A nanobody against a DUF5615 domain protein

The surface covered by this nanobody belonged to a DUF5615 domain-containing protein from a Flavobacteriales bacterium. It comprised a helix bearing acidic and hydrophobic side chains, and a strand with flanking loops near the C-terminus. All structures and outcomes described here were predicted by a model, and none was measured.

The target sequence was: MKFLIDENLSDKLAAHLDADHPGTQHVKHLRLAAQPDAQLWELARQDGFVILTQDDDFVELSALHGAPPKVVHLAMGNHTTPEWLGIIRANAPAIASFAADPDARLLVLR

The starting nanobody was: QVQLVESGGGVVQPGRSLRLSCAASGSVSSIDIMGWYRQAPGKQRELVASINLISGRTNYADSVKGRFTISRDNSKNTMYLQMNSLKPEDTAVYYCYAIKLIELFRDGDDGGFYWGQGTQVTVSS

Numbering ran sequentially along each chain, without an antibody scheme. The nanobody's framework residues Y37, R45, L47 and W115 gathered around target L64 on the helix, while its S50 and Y97 hydrogen-bonded to target E60. Its long CDR3 loop followed the target strand, backbone to backbone. This was the first working design, and each mutant was made from, and compared with, the working design of the moment.

L101W, in CDR3, made the modelled interaction much weaker. The leucine had rested against target V59, with its backbone hydrogen-bonded to target R110. With tryptophan, the nanobody could not be placed reliably, perhaps because the double ring was too large for the space.

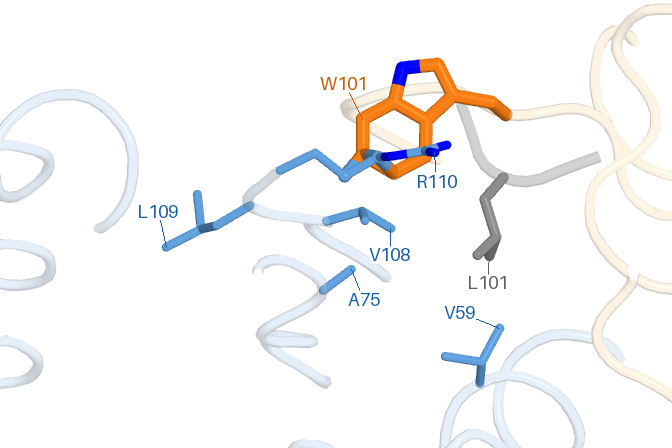
L101W is shown with the old side chain in gray, the new one in orange, and target residues including V59, V108 and R110 in blue. Throughout, dashed lines are the polar contacts of just the one model drawn; the text follows the consensus of the predictions, so the two can differ.

I33Y, in CDR1, gave a far poorer predicted binder. Isoleucine had lain against target D56 and E60, and the mutant had no dependable binding mode. A long aromatic side chain may not have fitted so close to the helix.

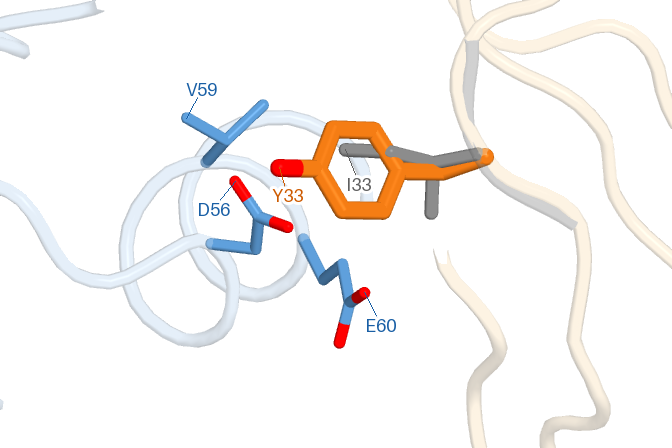
I33Y is overlaid on the earlier pose beside target D56, V59 and E60.

With F105N, in CDR3, predicted affinity decreased sharply. Phenylalanine had covered target L106 and V108 while its backbone paired with target R105 and L106. The mutant's placement was uncertain, suggesting that a small polar amide could not replace that hydrophobic cover.

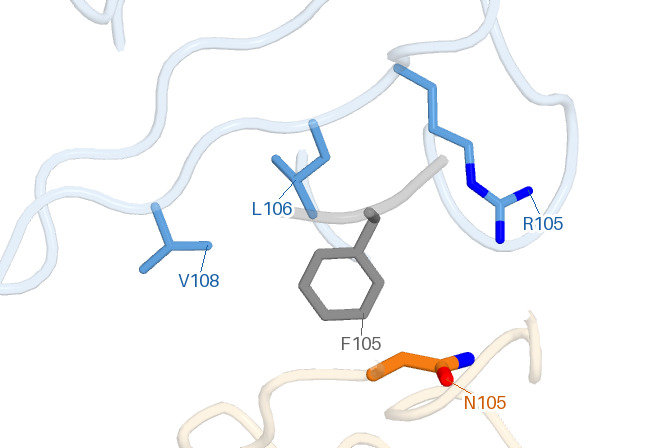
F105N is overlaid on the earlier pose with target R105, L106 and V108.

Together, L101P, L104F and F113A were predicted to destabilize the complex greatly. The original CDR3 side chains had touched target V59, target F98, and target A63 and R105, respectively. No convincing complex remained. Proline removed a backbone NH and alanine removed a ring, but the loss could not be assigned to any one mutation.

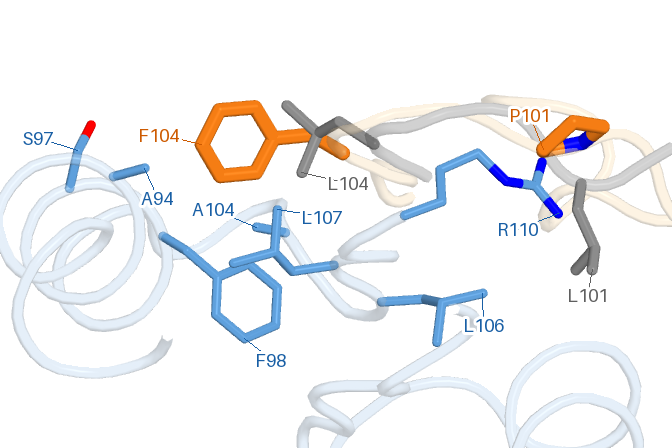
L104F and L101P appear with target residues including F98, L107 and R110.

I33D was predicted to be very harmful. Isoleucine's contacts with target D56 and E60 gave way to an unsettled model, plausibly because aspartate put a negative charge beside those acids. Taken with the tyrosine result, this suggested a preference for a compact, nonpolar side chain.

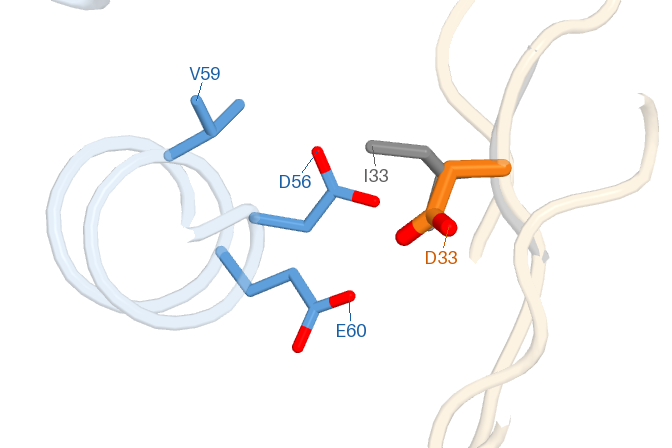
I33D is superimposed on the earlier pose near target D56, V59 and E60.

The mutant combining D32Q, L104F and D107E was a much poorer predicted binder. These positions had supplied a salt bridge to target R110, contact with target F98 and a backbone hydrogen bond to target D103. The mutant had no reliable placement. L104F had now appeared in two unfavorable combinations, though neither isolated its effect.

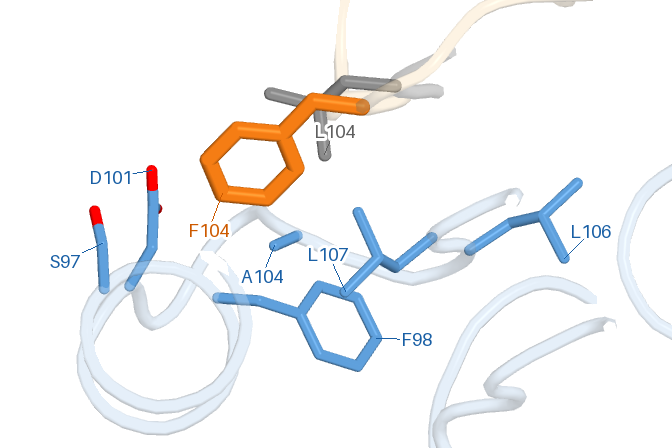
L104F is shown among target residues including F98, L106 and L107.

F105W made the modelled interaction weaker. Tryptophan kept the backbone pairing and the contact with target L106, but leaned on target R105 instead of V108. Binder F113 lost target R105, and binder W115 lost target A63. Binder D109 gained a backbone hydrogen bond to target R105, while binder D107 pressed against the similarly charged target D103. The larger ring seemed to preserve the pairing while disturbing its neighbours.

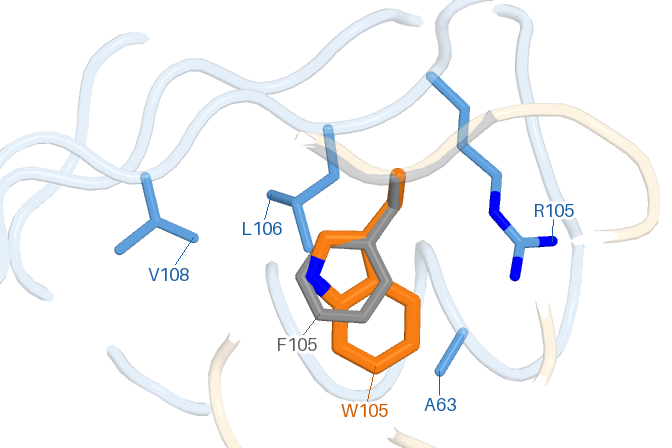
F105W is shown with target A63, R105, L106 and V108.

The combination of R57Q, L101F and E103N was predicted to be harmless, leaving things about level, and was not carried forward. Binder R57, in CDR2, had only grazed target D56, and glutamine made no lasting contact. Binder N103 kept the backbone bond to target V108. Binder F101 lost the hydrogen bond to target R110 but touched target V59, H73, A75, V108 and R110. In this company, at least, a single ring was accommodated.

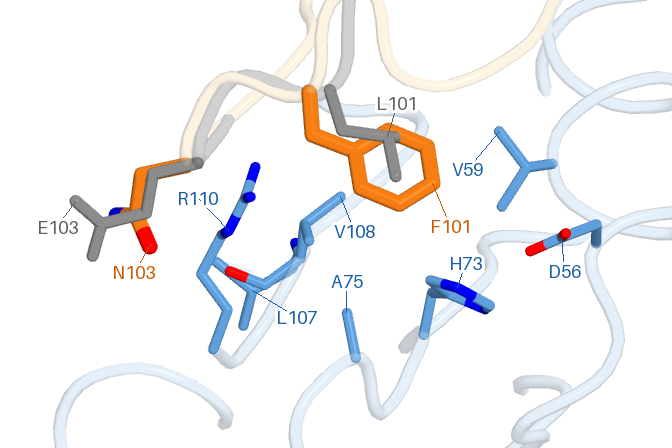
L101F and E103N appear with target residues including V59, H73, V108 and R110.

D32T, in CDR1, decreased predicted affinity steeply. Aspartate had formed a salt bridge with target R110, which neutral threonine could not replace, and the binding mode became uncertain. The charge pair therefore appeared important.

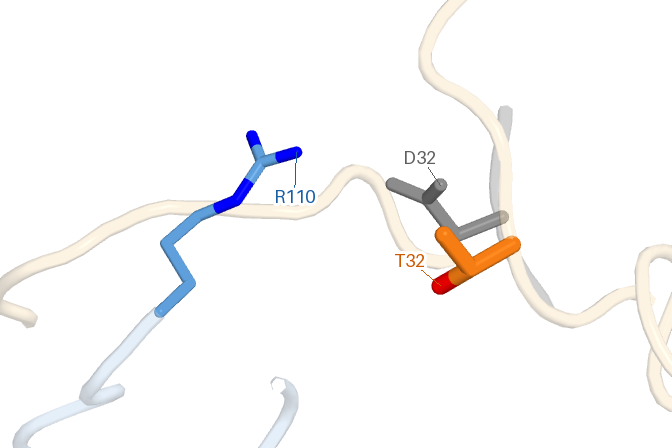
D32T is shown beside target R110.

R106S, in CDR3, was predicted to destabilize the complex severely. Arginine had formed salt bridges with target D101 and D103 and lain against the latter. Serine yielded no trustworthy arrangement, possibly because it offered neither the charge nor the bulk to engage that loop.

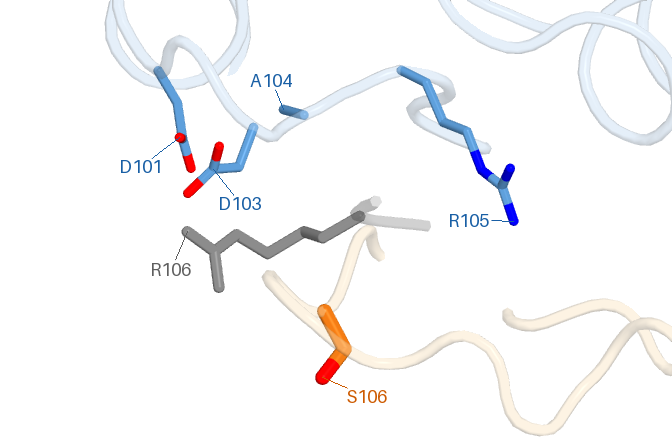
R106S is overlaid on the earlier pose with target D101, D103, A104 and R105.

With E103P, in CDR3, predicted affinity increased, and this mutant became the working design. Proline kept the backbone hydrogen bond to target V108, while binder L101 gained contact with target V108 and binder R106 with target A104. Proline may have held the loop in a shape suited to the strand.

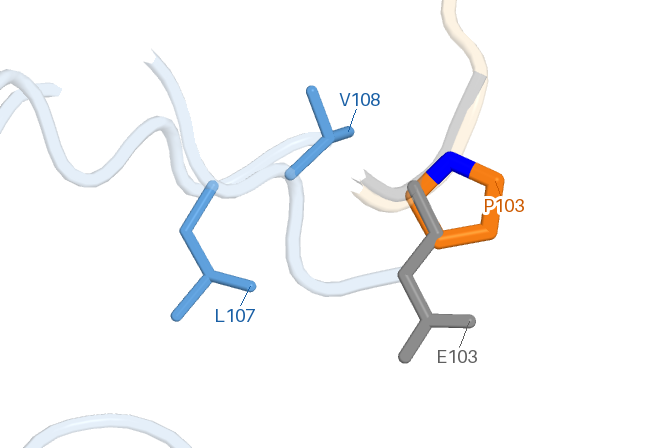
E103P is shown beside target L107 and V108.

D32E was predicted to be helpful and joined E103P in the working design. Both acids formed a salt bridge with target R110, so the contacts did not explain the gain. Glutamate's extra reach may have allowed a more comfortable geometry.

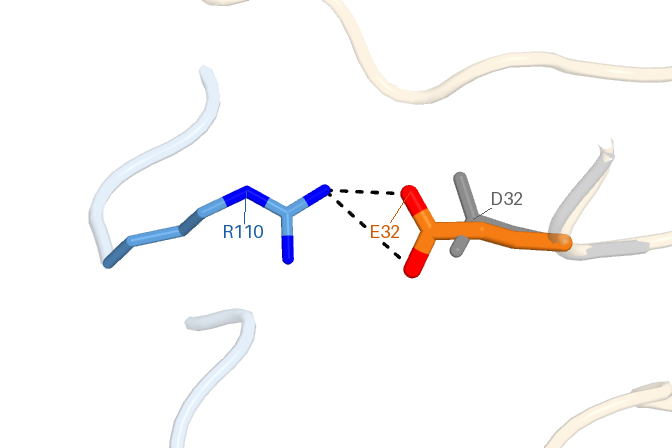
D32E appears with target R110.

Introducing I33N, I102W and D107S made the modelled interaction far weaker. Binder I33 had sat against target D56 and E60, binder I102 had just brushed target V108, and binder D107 had paired with the backbone of target D103. The mutant could not be positioned with confidence. Earlier results made the loss of I33 a plausible cause, but the mutations were not separated.

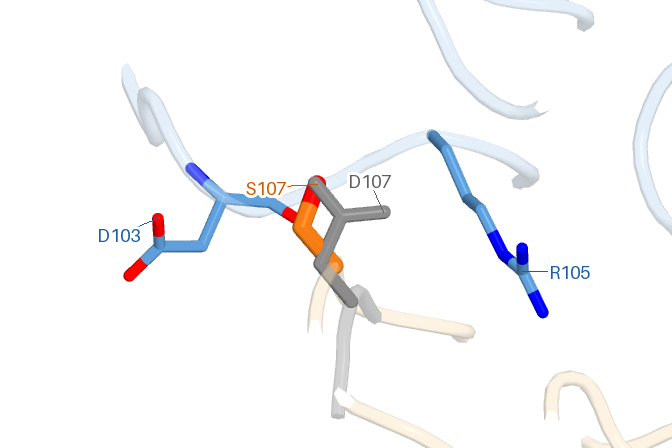
D107S is shown with target D103 and R105.

N59R, R106Y and D107E together gave a better predicted binder, and all entered the working design. In CDR2, asparagine had touched and hydrogen-bonded to target D57. Arginine formed salt bridges with target D55, D56, D57 and E60, a natural match for that acidic patch. Binder Y106 gave up the old salt bridges but stayed against target D103 and A104 and added a backbone hydrogen bond to target R105. Set beside the serine result, this hinted that bulk mattered more than charge there.

In the same mutant, binder E107 kept its backbone bond to target D103, lay against target G66, A67, D103 and R105, and hydrogen-bonded to the backbone of target A67. Elsewhere, binder L101 reached target H73, binder L104 reached target L107, and binder Y97 recovered its hydrogen bond to target E60. No single mutation could take the credit.

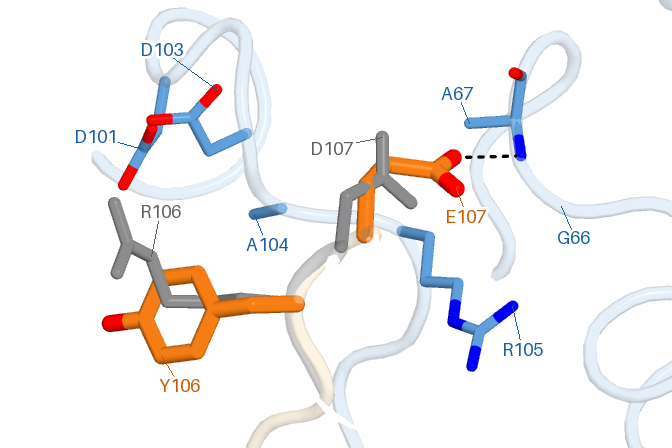
R106Y and D107E appear with target residues including G66, A67, D103 and R105.

R59H, L104I and F105T were jointly predicted to be very harmful. Arginine had engaged the acidic patch, leucine had touched target F98 and L107, and phenylalanine had covered target L106 and V108. No dependable complex emerged. A mostly neutral histidine and the missing phenyl ring were both plausible causes, though their shares were unknown.

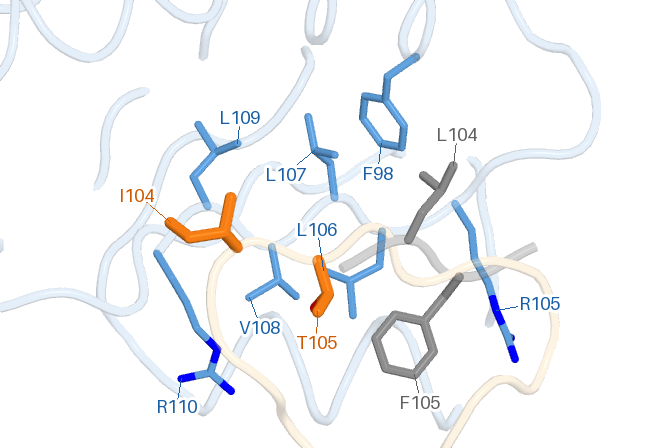
L104I and F105T are overlaid on the earlier pose near target F98, L106, L107 and V108.

S50L, in CDR2, greatly decreased predicted affinity. Serine had hydrogen-bonded to target E60, and with leucine the nanobody's position was unresolved. Leucine could not make that bond and probably crowded the acid as well.

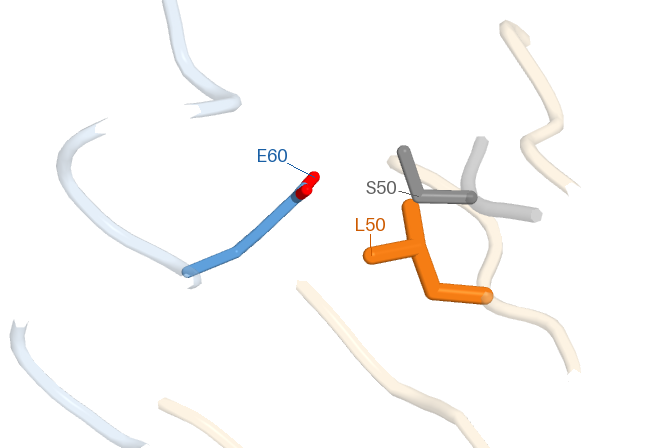
S50L is shown beside target E60.

The best design overall carried D32E, N59R, E103P, R106Y and D107E. It was a far better predicted binder than the start, with a confidently modelled interface.

Its sequence was: QVQLVESGGGVVQPGRSLRLSCAASGSVSSIEIMGWYRQAPGKQRELVASINLISGRTRYADSVKGRFTISRDNSKNTMYLQMNSLKPEDTAVYYCYAIKLIPLFYEGDDGGFYWGQGTQVTVSS

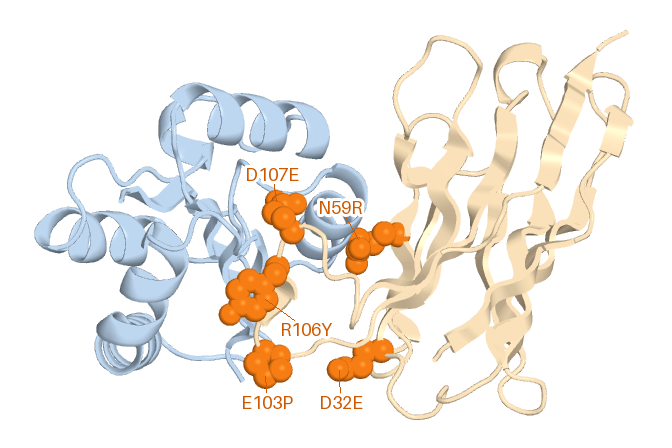
The final complex is shown with the target in pale blue, the binder in pale orange, and side chains that differ from the start as orange spheres.

Along the target helix, the predictions favored a binder with compact, nonpolar I33, small, hydrogen-bonding S50 facing target E60, and positive R59 over the acidic patch. The framework contacts around target L64 persisted but were never probed. Opposite target R110, the predictions favored an acid at binder position 32, preferably glutamate.

Along the target strand and its loops, they favored a backbone-paired CDR3 with a moderately sized hydrophobe at 101, proline at 103 and phenylalanine at 105, with leucine retained at 104. Binder Y106 and E107, like R59, were supported only as a group. The changes to avoid, by these predictions, were tryptophan at binder 101 or 105, tyrosine or aspartate at 33, a bulky hydrophobe at 50, loss of the charge at 32, and small polar side chains at 105 or 106.